# Substitutions in a minibinder against a Stenotrophomonas DUF1064 protein

The starting design is an 83-residue minibinder that lays a strand and a helix against its target, a DUF1064 domain-containing protein from Stenotrophomonas. All structures and outcomes here are computed predictions rather than measurements, and real binding may differ.

Target sequence: MNKTEARYAQYLDALKTAGEVDWWAFESVKLRLAKRAWFTVDFVVRYVDGHIELHEVKGRKGERYWAEEDAKLKVKFAAESFPFWRVKVVWPGAGGVWREELF

Starting binder sequence: MKRRYSLELPDSGIKLIVTIDDDDGIIEIEFDAKKAYGSKSSKSNKKIIDQLNLLLAILLGDNPDDPEKLEAALKYVQDLSKA

Predicted starting complex, target first:
């Protein structure tokens, strides 16, 4: 778990305490995209209403996040291959506010 | 050792292979490739989404150390798709 992922885990724990998040799991699920191509999910997040989202943590770059083109492609591929779970990229914004992009 | 389960959601025709790695606890999920290519109902069908959310909740949140309890729970998810 890198530094940014550790900060996100702390944020998810705060949402658990606030009664919004039921549980989360870090790097516990791999999704097969193609032969010998796997996507390891950063965070599986279950909300108290029972829905599940997959959250990918990225580092901040200005008002957006930093990601290599192949990393973005993998996220898109995962979202298309497994359209049952909402996939988000999350990153720390200005003022310590987490930002998100839905895929 | 890896424990492998084959799950079919008959209502949708979706077939999954779920592999639990006993050494690291990581869960691997894959579709039958032919079923995944042909399914359009998965994007708009809330019943399928609810079933798959329940599947993940069982695999990740309900402490799957007891194999009999895990198998009963997976069968329950499968049987929901027949209702």
């Amino acid at each position: 778990m890198n530094k940014t992922e550790a900060r996100y885990a702390q944020y998810l724990d705060a949402l658990k305490t606030a009664g919004e998040v039921d549980w989360w799991a870090f790097e516990s699920v791999k999704l097969r995209l193609a032969k010998r191509a796997w996507f390891t999910v950063d965070f599986v997040v279950r909300y108290v209403d029972g829905h599940i989202e997959l959250h990918e943590v990225k580092g901040r770059k200005g008002e957006r996040y930093w990601a290599e083109e192949d990393a973005k492609l993998k996220v898109k591929f995962a979202a298309e291959s497994f359209p049952f779970w909402r996939v988000k990229v999350v990153w720390p914004g200005a003022g310590g506010v987490w930002r998100e992009e839905l895929f | 050792m890896k424990r492998r389960y084959s799950l079919e959601l008959p209502d949708s025709g979706i077939k999954l292979i779920v592999t639990i790695d006993d050494d690291d606890g990581i869960i691997e999920i894959e579709f039958d490739a032919k079923k995944a290519y042909g399914s359009k109902s998965s994007k708009s069908n809330k019943k399928i989404i609810d079933q798959l959310n329940l599947l993940l909740a069982i695999l990740l949140g309900d402490n799957p150390d007891d194999p009999e309890k895990l198998e009963a729970a997976l069968k329950y998810v499968q049987d929901l798709s027949k209702a």

The binder's third strand pairs with the target through backbone hydrogen bonds, from I27 and I29 to target S28, K30 and R32. Binder E30 forms a salt bridge with target R32, and binder F31 rests against target F82 and F84. The binder's first helix covers a hydrophobic patch, with I48, I49, L52 and L56 around target F84 and W85, and L60 against target W23, V29 and V44.

Each variant alters the working design, meaning the best binder so far, and its substitutions are kept only if it ranks higher.

1. According to the prediction, I27→R + I49→Q + L52→F + A57→S makes the binder worse at holding the target. The pose shifts, position 27 loses its backbone pairing, and binder F52 misses target F84, which leucine reached. New hydrogen bonds from binder Q49 and S57, to the target's F84 backbone and R46 respectively, apparently do not compensate.

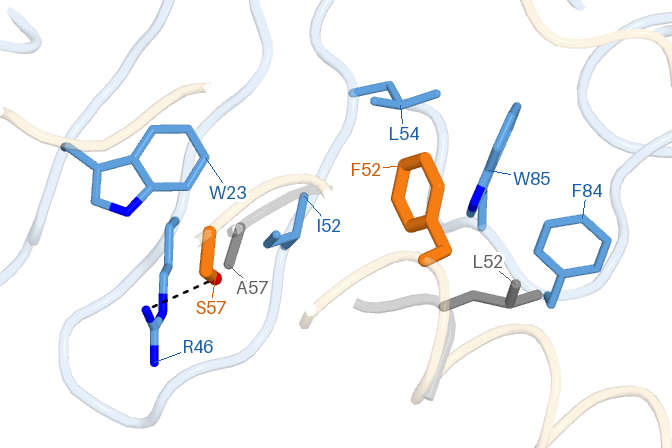
L52→F and A57→S near target R46, F84 and W85, with old side chains gray, new ones orange and target residues blue. Throughout, dashed lines are the polar contacts of just the one model drawn; the description keeps to bonds found in a majority of the models.

2. The expected effect of I27→M + I29→V + K43→H + A57→M on affinity is strongly detrimental. The binder cannot be placed reliably, so there are no new contacts to read. Shortening binder I29, which lay against target V29 and L31, may leave a gap, but any of the substitutions could contribute.

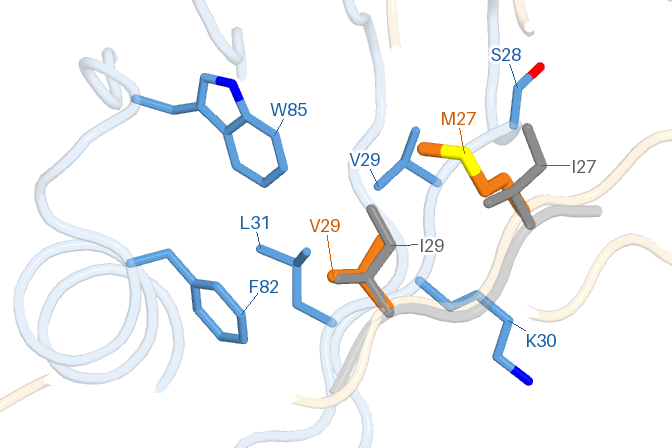
I29→V and I27→M beside target S28, V29, K30 and L31.

3. I27→Y + L56→F is predicted to bind more loosely than the working design. Binder Y27 preserves the strand pairing, while F56 keeps target W85 but loses target I52. A rigid, flat ring may fit between these side chains less well than leucine does.

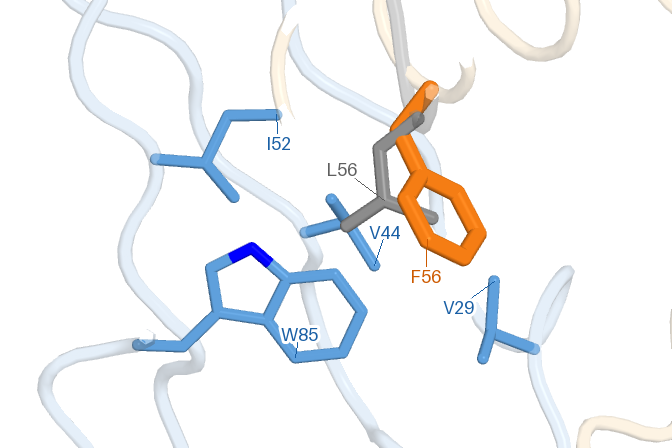
L56→F among target V29, V44, I52 and W85.

4. I'd call I26→W + K43→S + I49→W + L60→R a heavy loser for predicted binding. No dependable pose emerges. Binder L60 sat against the nonpolar target residues W23, V29 and V44, where burying arginine's charge would plausibly be costly, though that change is not tested alone.

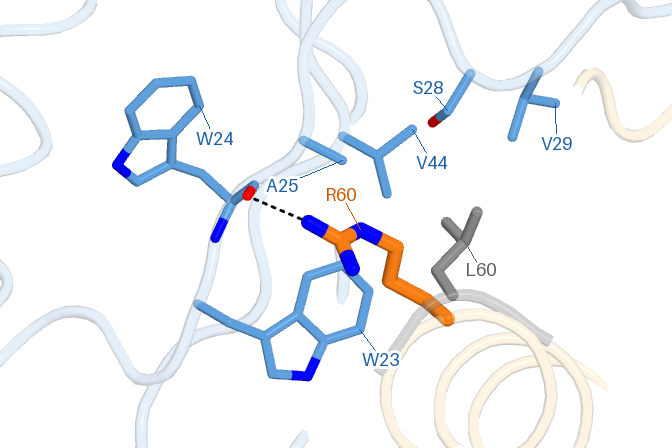
L60→R near target W23, V29 and V44.

5. Computationally, the binder carrying F31→Y + D32→S + G61→T binds more favorably than the working design, and replaces it. Binder Y31 leaves target F84 but stays on F82, and its added hydroxyl allows a hydrogen bond to the target's S81 backbone. Binder T61 supplies a side chain to rest on target W23, which glycine only grazed, while S32 makes no lasting contact. Either new interaction could account for the gain.

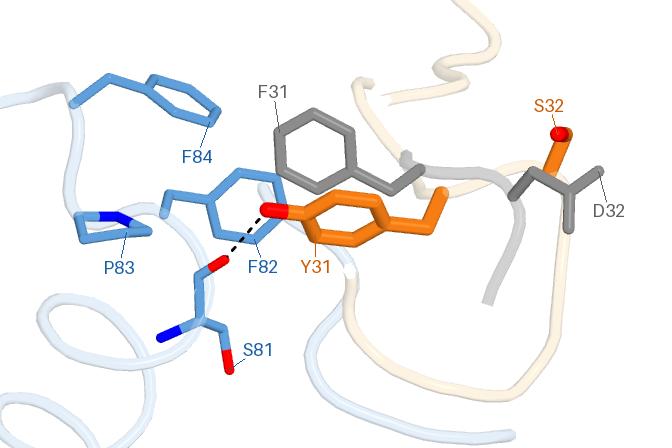
F31→Y and D32→S beside target S81, F82, P83 and F84.

6. With A33→V + L60→I, the binder is expected to rank below the working design. Binder V33 has no stable target partner, and I60 trades target V44 for W85. Elsewhere, binder Y31 loses its bond to target S81. The cost could come from either substitution.

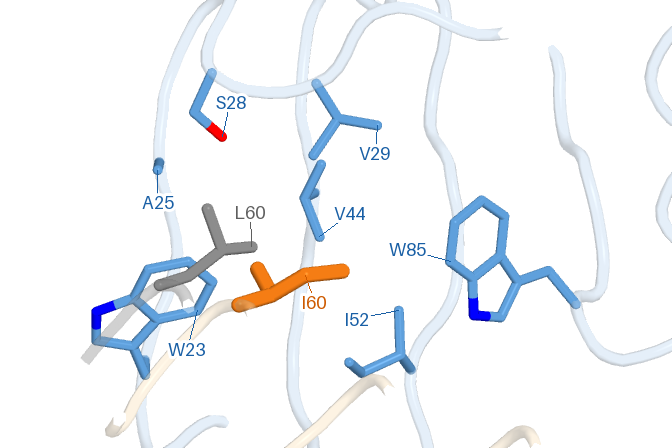
L60→I among target W23, V29, V44 and W85.

7. According to the prediction, E30→R + Y31→E weakens the binder's hold. The salt bridge to target R32 gives way to an arginine facing an arginine, which probably brings repulsion. Binder E31 also lacks the ring that covered target F82, and only brushes target S81.

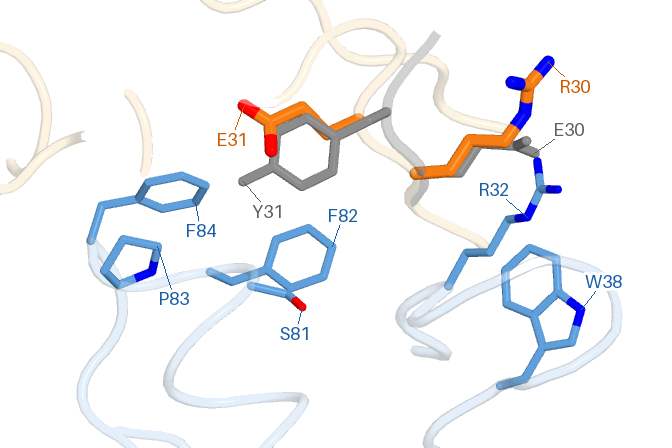
E30→R and Y31→E near target R32, W38, S81 and F82.

8. The modelled effect of I14→M + L56→I + A57→N on affinity is severely detrimental. Binder position 14 lets go of target F84, and position 56 moves from target I52 to F84 while keeping W85. Binder N57 gains hydrogen bonds to target R46 and the G50 backbone. Isoleucine branches closer to the backbone than leucine, so it may seat the helix poorly at 56.

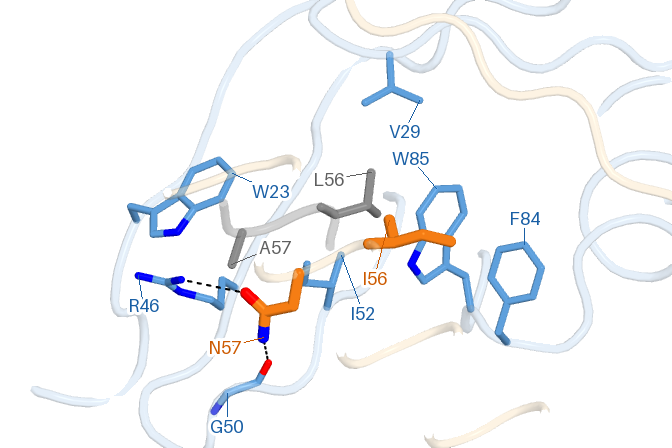
L56→I and A57→N near target R46, G50, I52, F84 and W85.

9. I49→K + L52→Y gives a predicted looser binder than the working design. Both positions keep their target partners, so their own contacts do not explain the result. The losses lie elsewhere, as binder I29 leaves target W85 and binder K43 leaves target P83.

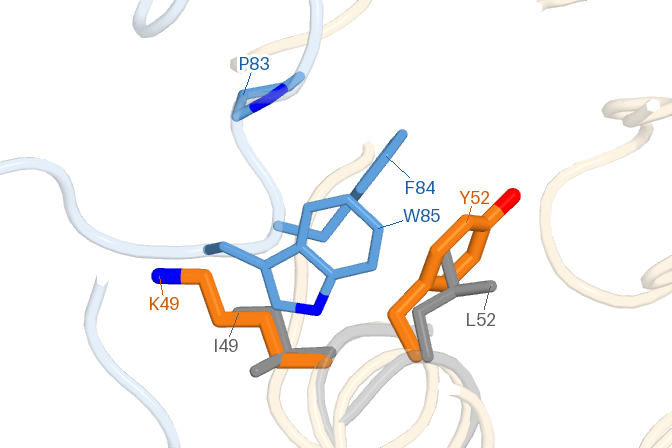
L52→Y and I49→K beside target P83, F84 and W85.

10. I'd count L16→R + I26→R + Y31→A as a large loss in predicted binding. The binder's placement becomes uncertain. Judging from the earlier pose, alanine removes the ring lying on target F82, and binder R26 puts a positive charge near target K30. Either could hurt.

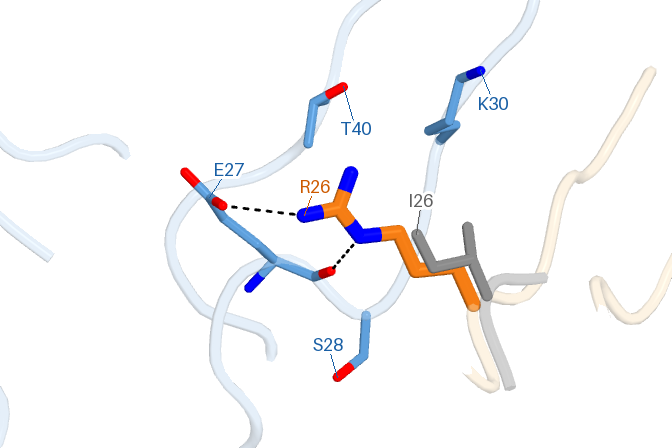
I26→R near target E27, S28, K30 and T40.

11. Computationally, I27→F + L60→F binds far less favorably than the working design. The strand pairing survives, and binder F60 even adds target A25 and S28 to its neighbors. However, binder I14, Y31 and K43 lose contacts with target F84, S81 and P83 respectively. The bulkier rings may gain local contact at the expense of the overall fit.

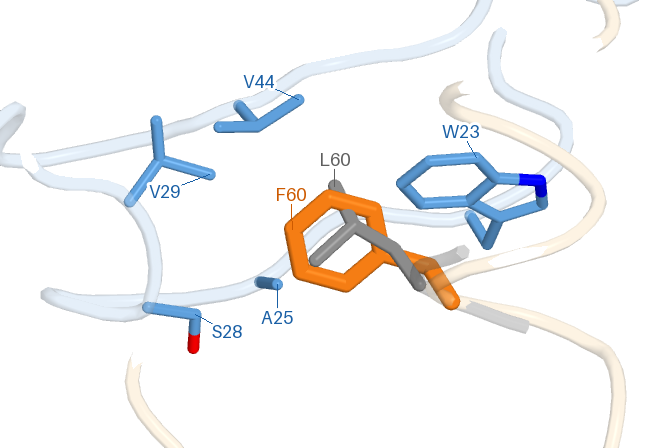
L60→F among target W23, A25, S28, V29 and V44.

12. With I26→T + I29→L + E30→L, the binder is predicted to rank far below the working design. Binder T26 moves from target K30 to S28, while L29 retains the backbone bonds. Binder L30 still touches target R32 but cannot form a salt bridge, a plausible source of the drop.

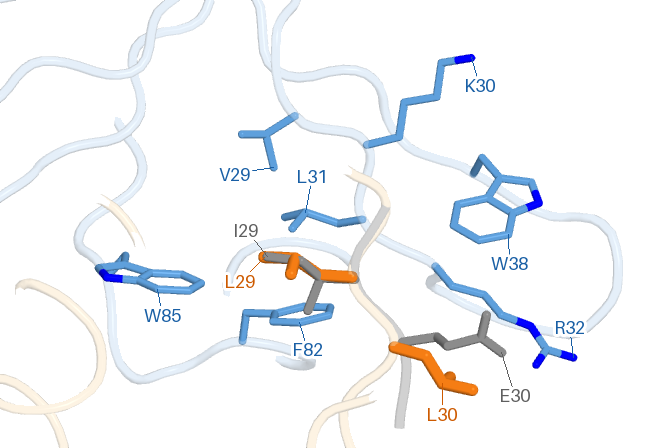
I29→L and E30→L beside target V29, L31, R32 and W85.

13. According to the prediction, I26→G + I29→E + N53→W + L56→V makes the binder much worse at holding the target. Without a trustworthy pose, the cause is conjecture. Glutamate brings charge to where binder I29 met the hydrophobic target residues L31 and W85, and the smaller residues at 26 and 56 offer less surface for packing.

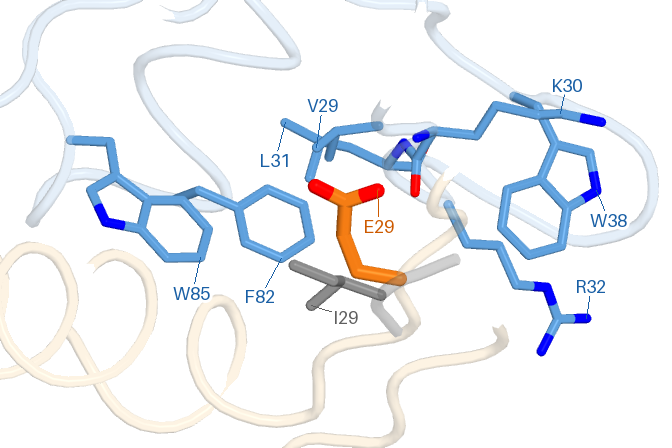
I29→E, with the variant laid onto the earlier design's pose, near target L31, F82 and W85.

14. The expected effect of I27→V + E28→R + N53→R + A57→N on affinity is beneficial, and this variant becomes the working design. The binder settles into a shifted pose, with V27 still paired and R28 lying along target K30 and W38. The long binder R53 reaches the target's F84 backbone, while N57 takes over the former role of N53, touching target I52 and hydrogen bonding to W85. This handover may be why A57→N fares differently here than in variant 8. Binder Y31 loses its bond to target S81, so that bond appears dispensable.

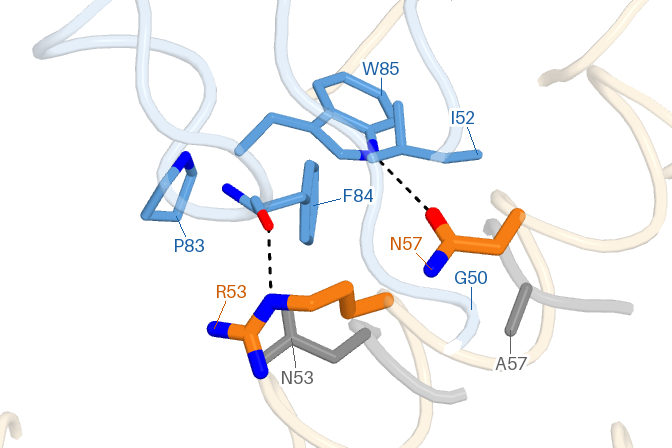
N53→R and A57→N, with the old binder laid onto the new pose, near target I52, F84 and W85.

15. E30→R + R53→Q + L60→F is predicted to bind far more loosely than the working design. No reliable complex forms in the model. Binder R30 would again face the like charge of target R32, Q53 may fall short of the target's F84 backbone, and F60 may crowd target V29 and W85.

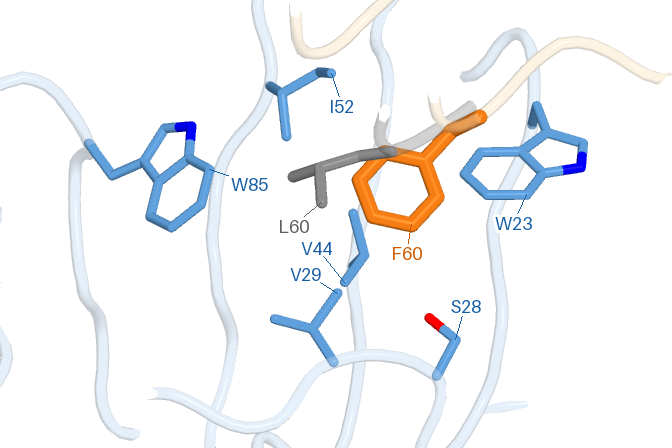
L60→F near target V29, V44, I52 and W85.

16. I'd call V27→Y + Y31→L + D62→Q a major setback for predicted binding. The new pose is too uncertain to interpret. The variant removes both the binder ring that spanned target F82, P83 and F84 and the charge with which binder D62 paired with target R46, and either loss may matter.

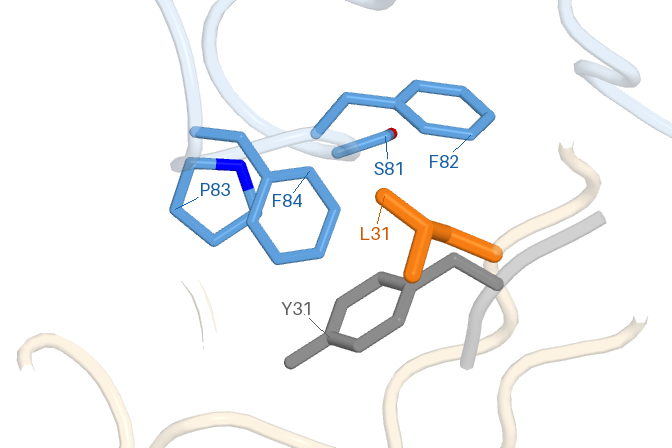
Y31→L, with the variant laid onto the earlier design's pose, beside target F82, P83 and F84.

17. Computationally, L60→I + L80→I binds more favorably than the working design, and both substitutions are carried forward. Binder I60 keeps target V29 and W85 and adds target I52, whereas I80, in the second helix, has no persistent target contact. Better packing at 60 is the likelier explanation. L60→I also appears in the lower-ranked variant 6, so its value may depend on the shifted pose, or A33→V may have masked it there.

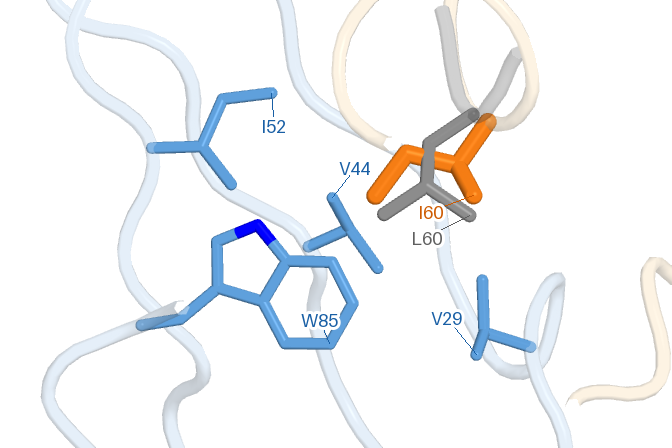
L60→I among target V29, V44, I52 and W85.

18. With R53→H + I60→Q, the binder is expected to rank far below the working design. It has no well-defined placement. Histidine is probably too short to reproduce the bonds from binder R53 to the backbone of target P83 and F84, and polar glutamine seems ill suited to target V29, I52 and W85.

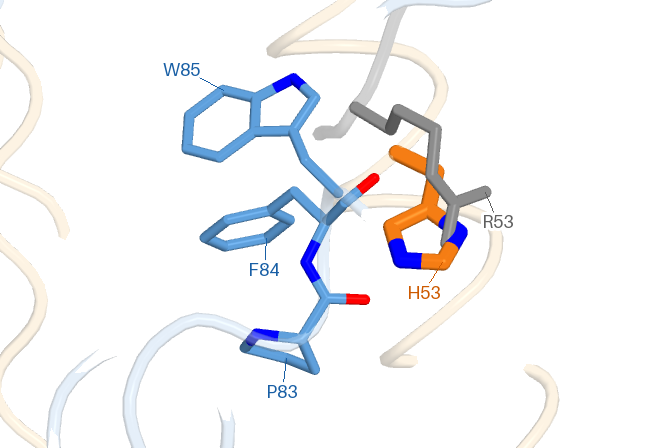
R53→H, with the variant laid onto the earlier design's pose, beside target P83, F84 and W85.

19. According to the prediction, I29→M + E30→A + L56→I greatly weakens the binder's hold. Binder M29 keeps the strand pairing but trades target F82 for F84, and I56 keeps its partners. Binder A30 forfeits the salt bridge with target R32, and N57 loses its bond to target W85. These losses may outweigh the restored bond from binder Y31 to target S81.

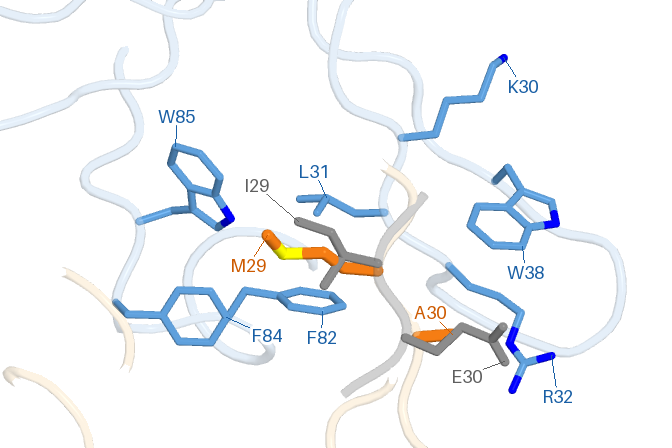
I29→M and E30→A near target L31, R32, W38, F82 and F84.

The best design overall is variant 17, which ranks far above the start in predicted binding and has a confidently modelled interface. Relative to the start, it carries I27→V + E28→R + F31→Y + D32→S + N53→R + A57→N + L60→I + G61→T + L80→I.

Final binder sequence: MKRRYSLELPDSGIKLIVTIDDDDGIVRIEYSAKKAYGSKSSKSNKKIIDQLRLLLNILITDNPDDPEKLEAALKYVQDISKA

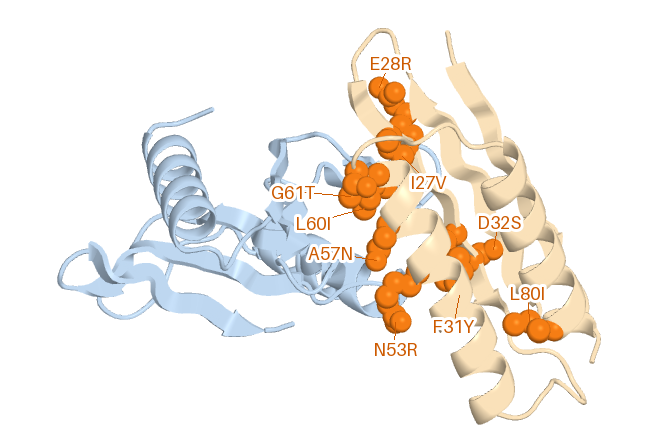
The whole final complex, with the target pale blue, the binder pale orange and side chains that differ from the start as orange spheres.

The predictions favor a binder that pairs a strand with target residues 28 to 32 and covers the neighboring hydrophobic patch with a helix. Because every variant combines substitutions, the preferences at single positions are inferences.

On the binder's strand, they favor valine or isoleucine at 27 and isoleucine at 29, branched residues that suit an extended backbone. Position 30 does best as glutamate, opposite target R32, and every variant that replaces it ranks lower. Position 31 does best with an aromatic ring against target F82, and arginine at 28 is accommodated along target K30 and W38.

On the binder's helix, they favor I49, L52 and L56 around target F84 and W85, with isoleucine or leucine at 60 against target V29. Polar residues fit where they have partners, as with binder R53 at the target's P83 and F84 backbone and binder N57 at target W85. Just past the helix, binder T61 covers target W23.

The predictions disfavor variants with a positive or uncharged residue at binder position 30, no ring at 31, aromatic bulk at 27, 52, 56 or 60, or a polar or charged residue at 29, 49 or 60. Even conservative replacements of binder I29 and L56 appear only in much lower-ranked variants, suggesting that side-chain shape matters here as well as hydrophobicity.